The target is a peptidase inhibitor family I36 protein from Kibdelosporangium.

Target sequence: MRRTAIKIASTFAVAGAMTAALQAPAAASQLPSGLNFWSGVLTGLSQNYAEVPAGCTQIPFGARSLSNQTPTDILLYQTGDCSGFAWTFPATELRNFNFDGKSFKAA

Starting minibinder sequence: QPPLSAKQFRNVVFQILQEVYAENGRFVRSEFRRLARERARELGNEAFLRRFLRFLDDNIRLEGDDEDGEVAPQPSVRFPPLSQ

All structures and binding outcomes described here come from computational prediction rather than measurement.

## Trial 1: F14→W

Replacing F14 in the binder's first helix with tryptophan sharply decreased predicted affinity. The phenylalanine had nestled among target residues S29, Q30, L31, P32, W38, L42 and L94, a largely hydrophobic pocket. The variant could not be placed reliably on the target, perhaps because the double ring was too bulky. The starting design remained the template, meaning the best design so far and the basis for the next replacement.

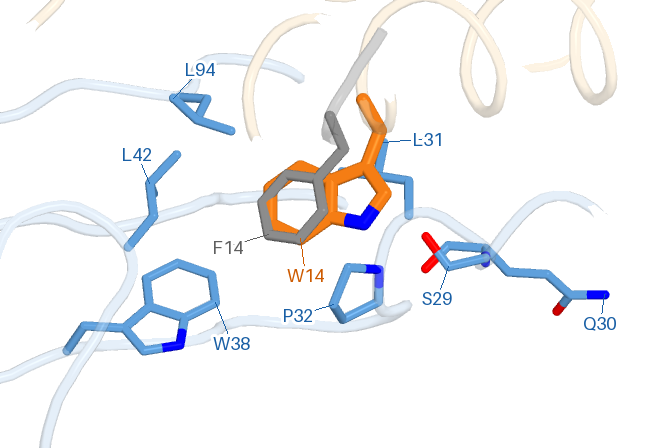
F14→W beside target L31, P32, W38, L42 and L94, with the old side chain in gray, the new one in orange and target residues in blue. Here and below, any dashes link polar atoms that lie close in one sampled model; a bond that most other predictions lack is treated as absent in the text.

## Trial 2: F14→H

With F14→H, computed binding went far down, and no dependable bound structure emerged. Histidine is aromatic but smaller and more polar than phenylalanine, so it was probably a poor partner for the target's leucines and W38.

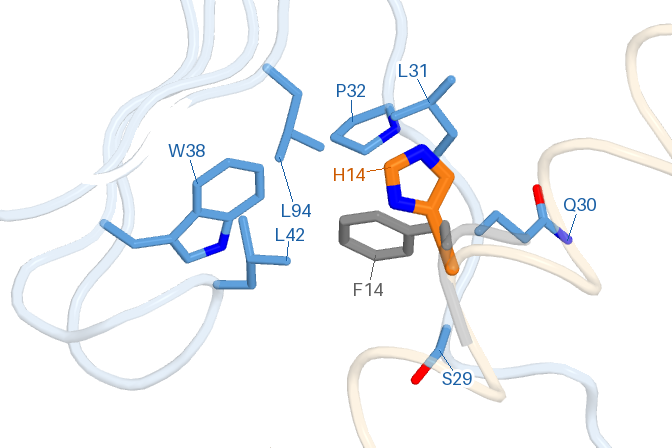
F14→H, overlaid on the template's pose, with target L31, W38, L42 and L94.

## Trial 3: P81→S

P81→S, in the loop near the binder's C-terminus, greatly reduced predicted binding. Proline had rested against target T92, whereas serine made no lasting contact. Binder R10 also lost its hydrogen bond to target Q69. New packing of binder L17 on target L94 and binder R78 on target E93 did not compensate. The rigid proline may have helped hold this end of the chain in place.

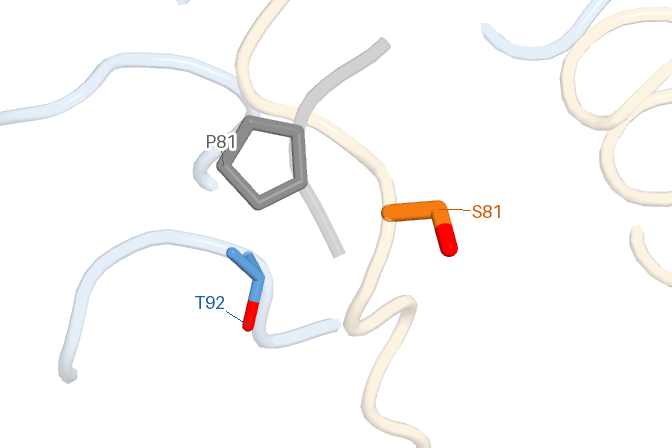
P81→S next to target T92.

## Trial 4: Q18→Y

Predicted affinity fell steeply with Q18→Y in the first helix. Glutamine had hydrogen-bonded to target S29 and to the backbone of target L42, while also lying against L42. The tyrosine variant's position on the target was uncertain. A large, stiff ring likely could not reproduce the bonds made by a slender amide.

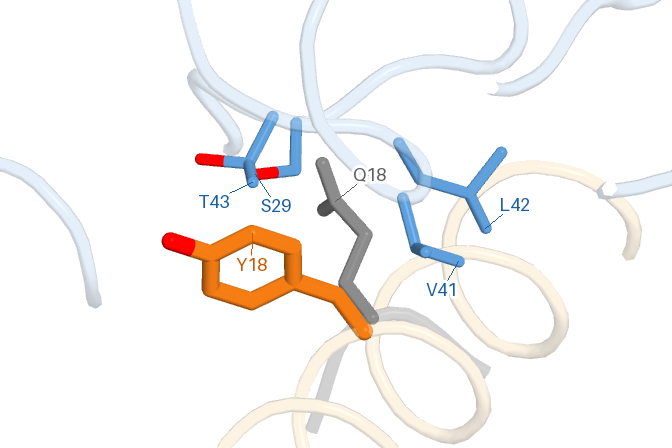
Q18→Y, superimposed on the template's pose, near target S29, V41, L42 and T43.

## Trial 5: F79→L

The replacement F79→L lowered computed binding substantially. This loop residue of the binder had pressed against target L31 and L94 and formed a backbone hydrogen bond with target T92. No convincing complex was predicted with leucine. Since leucine offers the same backbone groups, the missing broad, flat ring is the likelier cause.

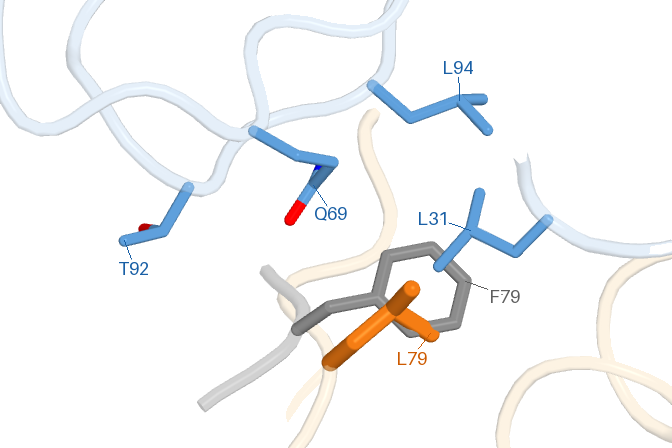
F79→L in the template's pose, with target L31, Q69, T92 and L94.

## Trial 6: S76→T

S76→T, in the binder's second strand, improved predicted binding. Serine had hydrogen-bonded to target E93 and leaned on target R95. Threonine packed against both, although the E93 hydrogen bond was gone. Its extra methyl group adds packing surface, and its branched shape favors a strand, which may have steadied the neighboring backbone pairing of binder V77 with target L94. This variant became the template.

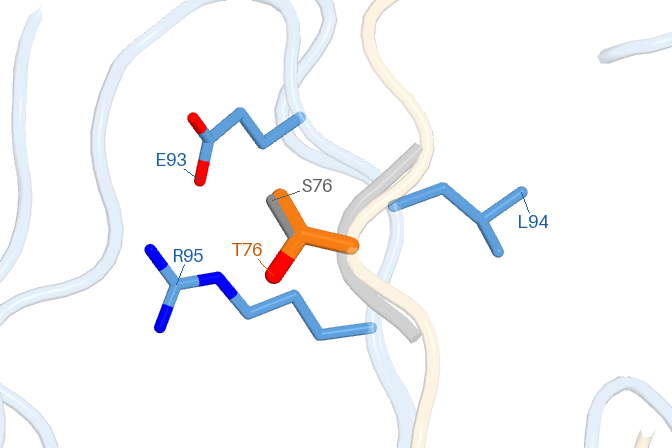
S76→T alongside target E93, L94 and R95.

## Trial 7: T76→E

Changing the same position again, T76→E, caused a large drop in predicted affinity. Threonine's fit against target E93 and R95 gave way to an uncertain binding arrangement. Glutamate could in principle pair with R95, but it may have been repelled by E93, and it suits a strand less well. T76 was kept.

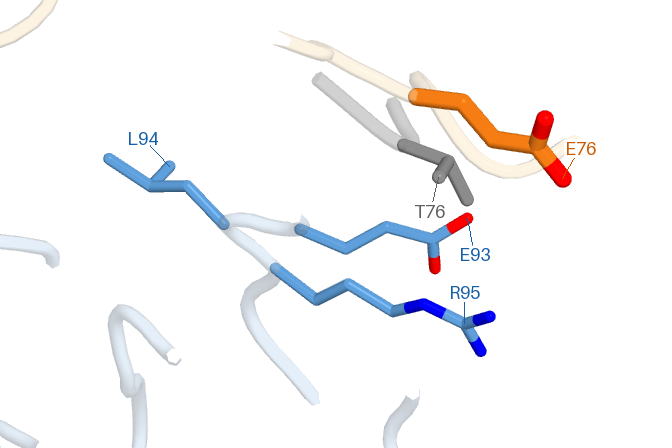
T76→E, placed in the template's pose, beside target E93, L94 and R95.

## Trial 8: Q18→E

Computed binding went down sharply with Q18→E, and the variant found no trustworthy position on the target. Glutamate has nearly the shape of glutamine, but carries a negative charge and cannot normally donate a hydrogen bond. That suggests the bonds to target S29 and the L42 backbone depended on the neutral amide.

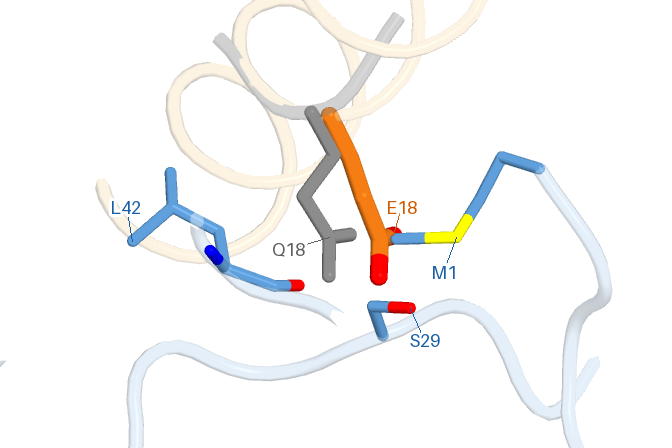
Q18→E, overlaid on the template's pose, with target M1, S29 and L42.

## Trial 9: F14→W

F14→W, now made in the template carrying T76, greatly reduced predicted binding. This time tryptophan reached the same pocket residues as phenylalanine and added a hydrogen bond to the backbone of target Q30. However, the binder shifted, and its Q18 lost both its packing and its hydrogen bond with target L42. The larger ring apparently fitted only at the expense of contacts one helical turn away.

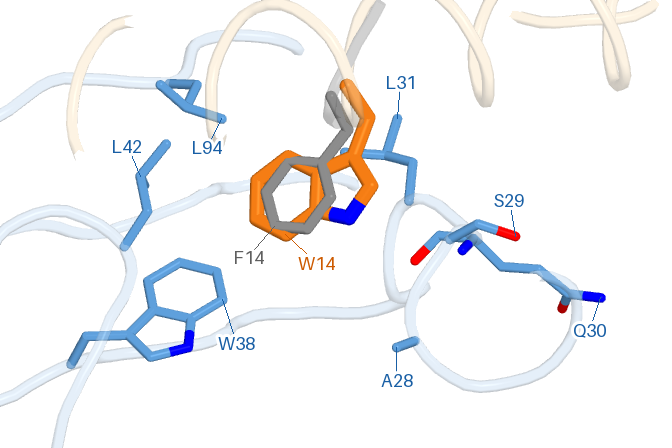
F14→W among target S29, Q30, L31, W38, L42 and L94.

## Trial 10: R39→E

Reversing a charge in the binder's second helix, R39→E, decreased predicted affinity by a wide margin. Arginine had made no consistent contact with the target. In the variant, the binder sat differently, glutamate grazed target I6 and I8, and binder R34 came near the similarly charged target R2. That repulsion may have contributed, but the contacts do not clearly explain so large a loss.

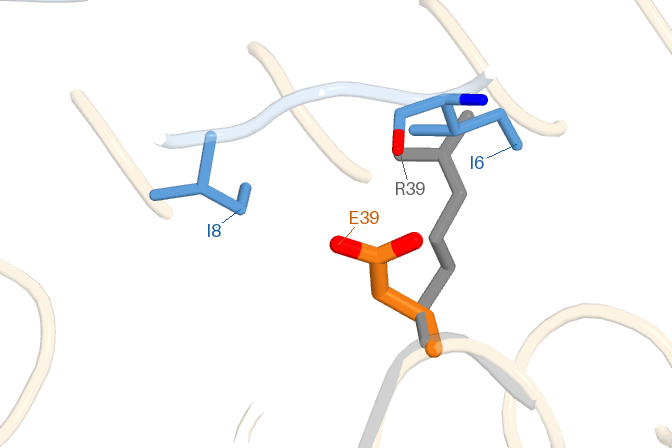
R39→E near target I6 and I8, with the template binder laid onto the variant's pose.

## Trial 11: Q18→F

Predicted binding was much reduced by Q18→F, which left the complex poorly defined. Phenylalanine might pack against target L42, but its side chain cannot hydrogen-bond to S29 or the L42 backbone. Together with the tyrosine and glutamate results, this pointed to a site needing both glutamine's shape and its bonding pattern.

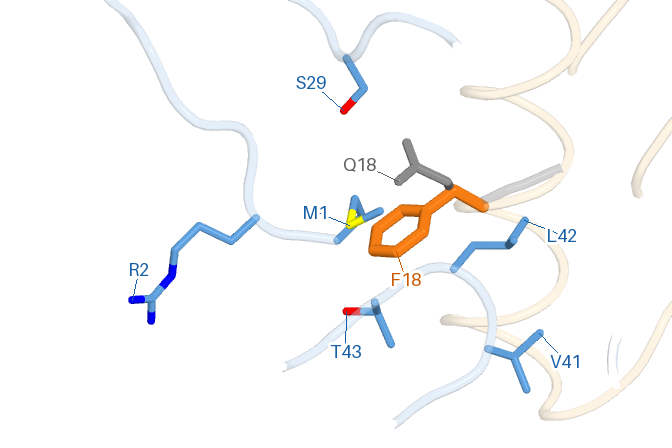
Q18→F, superimposed on the template's pose, near target S29, V41, L42 and T43.

## Trial 12: R78→S

R78→S in the second strand sent computed binding far down. Both side chains only brushed target T92 and E93. The binder nevertheless moved, and its F79 lost the contact with target Q69 that it had in this template, while binder L17 gained one with target L94. Arginine may have helped position the strand through longer-range attraction to E93.

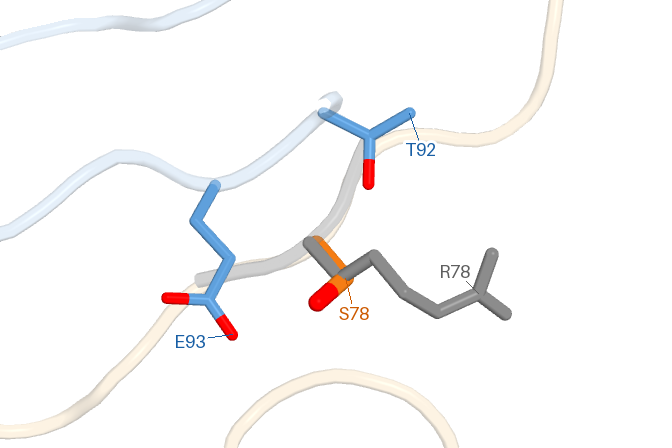
R78→S beside target T92 and E93, with the template binder laid onto the variant's pose.

## Trial 13: R10→V

A large decrease in predicted affinity followed R10→V in the first helix. Valine still touched target L31 but could not make arginine's hydrogen bond to target Q69, and binder F79 lost its packing on Q69 too. The long side chain seems to have helped secure this edge of the interface. Valine is also less favorable in a helix.

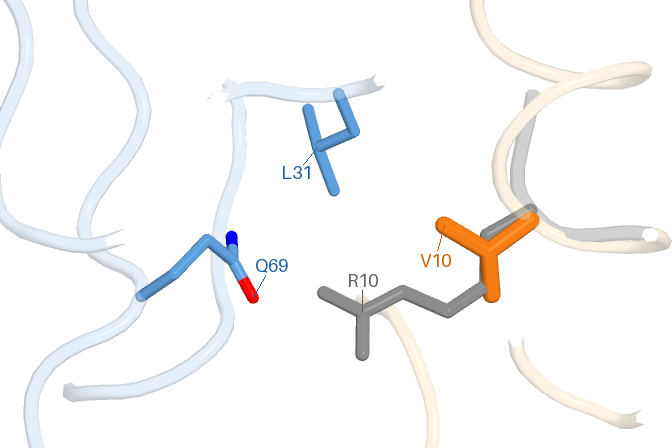
R10→V with target L31 and Q69.

## Trial 14: R78→Q

R78→Q also cut predicted binding heavily, and no reliable complex was obtained. Arginine's faint contacts with target T92 and E93 explain little on their own. Glutamine keeps more length than serine, yet both remove the positive charge, which is consistent with an electrostatic role near E93.

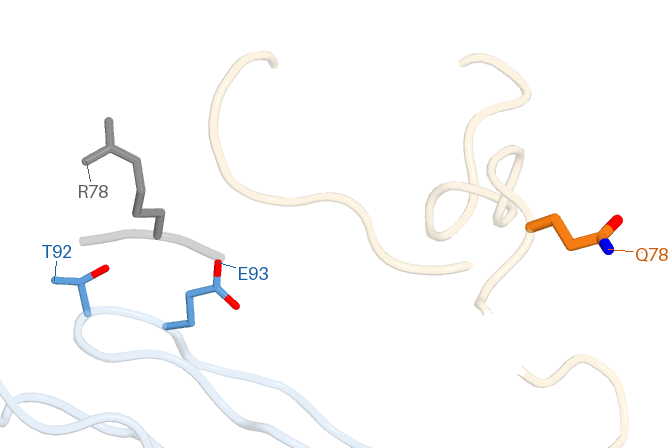
R78→Q in the template's pose, next to target T92 and E93.

## Trial 15: P75→V

With P75→V in the second strand, computed binding went up. Proline had only skimmed target L94, R95 and N96, whereas valine's backbone hydrogen-bonded with N96. Proline lacks a backbone NH, so replacing it with a strand-favoring residue probably let the pairing between the two proteins extend.

The binder's P73 backbone also bonded to target N96, while binder Y21 lost its contacts with that residue. Binder L17 now packed on target L94, and binder F27 on target V41. This variant, carrying V75 and T76, became the template.

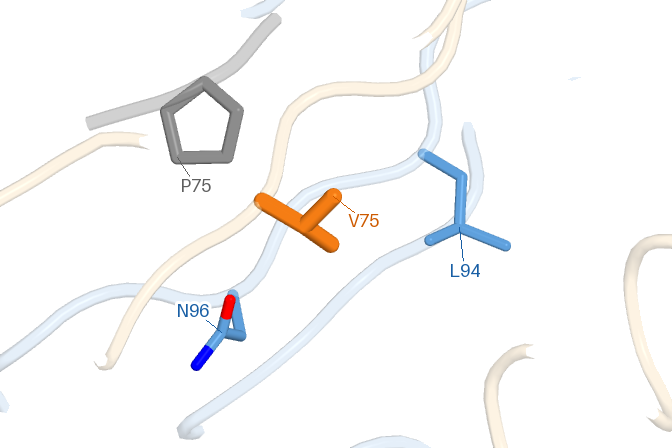
P75→V beside target L94 and N96.

## Trial 16: L17→Q

Predicted affinity decreased greatly with L17→Q in the first helix. Leucine had bridged target L42 and L94, but glutamine touched only L42. Putting a polar amide between those leucines likely weakened the hydrophobic cluster next to binder F14.

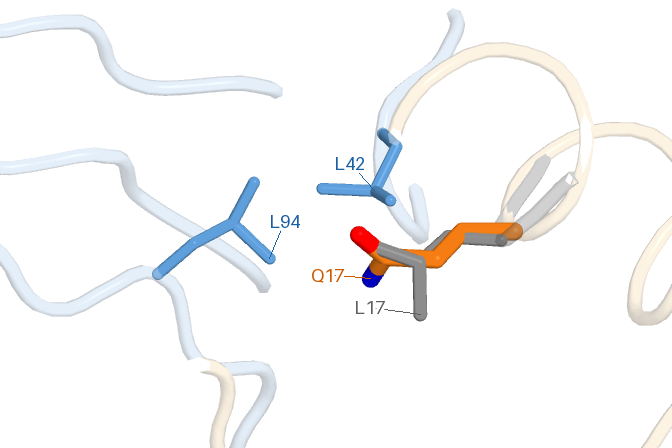
L17→Q with target L42 and L94.

## Trial 17: F14→Y

F14→Y left predicted binding essentially unchanged. Tyrosine kept phenylalanine's packing against target Q30, L31, P32, W38, L42 and L94 and also reached S29, while binder F79 gained a backbone hydrogen bond to target T92. The shared six-membered ring appeared to satisfy the pocket, with the hydroxyl tolerated but bringing no clear benefit. The template kept F14.

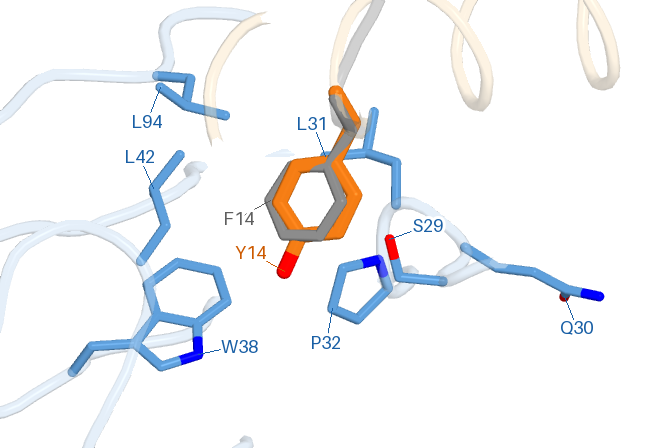
F14→Y among target S29, L31, W38, L42 and L94.

## Trial 18: F14→N

Computed binding dropped steeply with F14→N, and the binder could not be positioned with any certainty. Small, polar asparagine would probably leave much of the pocket around target L31, W38, L42 and L94 unfilled.

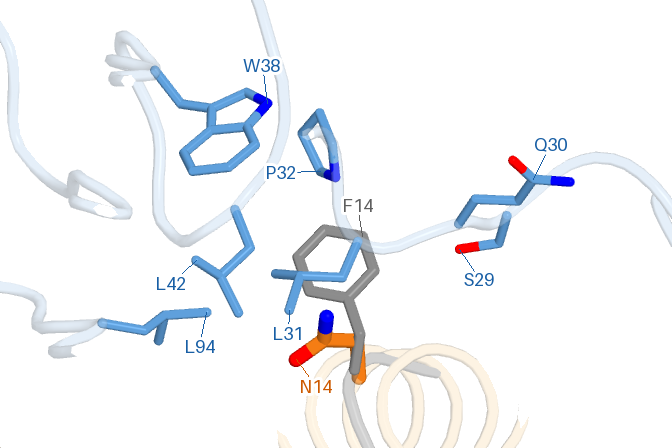
F14→N, overlaid on the template's pose, with target L31, W38, L42 and L94.

## Trial 19: R61→D

R61→D, in the binder's first strand, made no appreciable difference to predicted affinity. Arginine had only grazed target E93, and aspartate had no stable contact. Binder R78 now packed against E93, possibly offsetting any loss. The replacement was not carried forward.

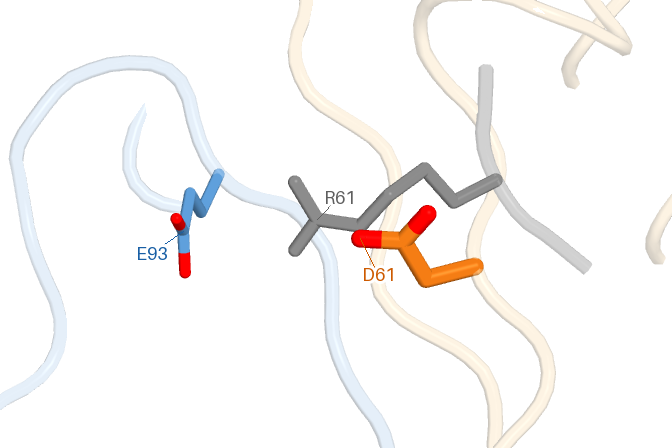
R61→D near target E93.

## The final design

The best design was the template from trial 15, which differed from the start only by S76→T and P75→V. Its predicted binding was greatly improved over the starting design, and its interface was modelled with confidence.

Final minibinder sequence: QPPLSAKQFRNVVFQILQEVYAENGRFVRSEFRRLARERARELGNEAFLRRFLRFLDDNIRLEGDDEDGEVAPQVTVRFPPLSQ

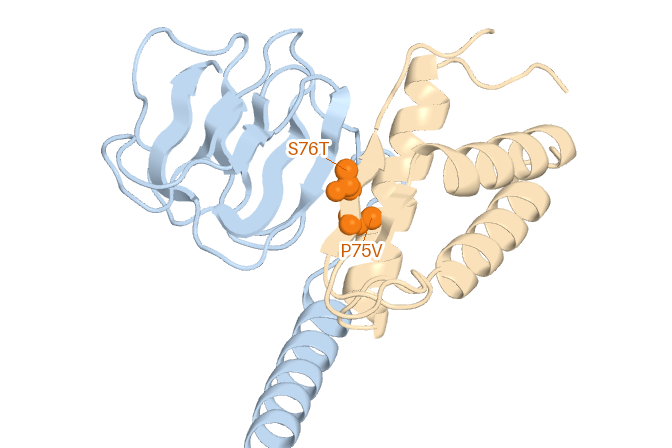
The whole final complex, with the target in pale blue, the binder in pale orange and the changed side chains, V75 and T76, as orange spheres.

## What this target wants

The predictions favored a binder that covered the hydrophobic patch around target L31, W38, L42 and L94. Binder position 14 needed phenylalanine or tyrosine, and did poorly with the larger tryptophan or the smaller, more polar histidine and asparagine. Leucine at 17 and phenylalanine at 79 completed the cluster. Beside it, position 18 favored glutamine, bonding to target S29 and the L42 backbone, over an acid or an aromatic ring.

The predictions also favored backbone pairing along the target's T92 to N96 strand, through binder V75, V77 and F79. Both gains came from branched, strand-friendly residues here: valine at 75, with a free backbone NH for target N96, and threonine at 76, against target R95. Proline at 75 and glutamate at 76 were less suitable. In the final model, binder E63 also formed a salt bridge with target R95, though that position was never varied.

Finally, the predictions favored keeping binder R10, R39, R78 and P81. Of the peripheral positions tried, only 61 tolerated its replacement, so having few target contacts was no assurance that a residue could safely be changed.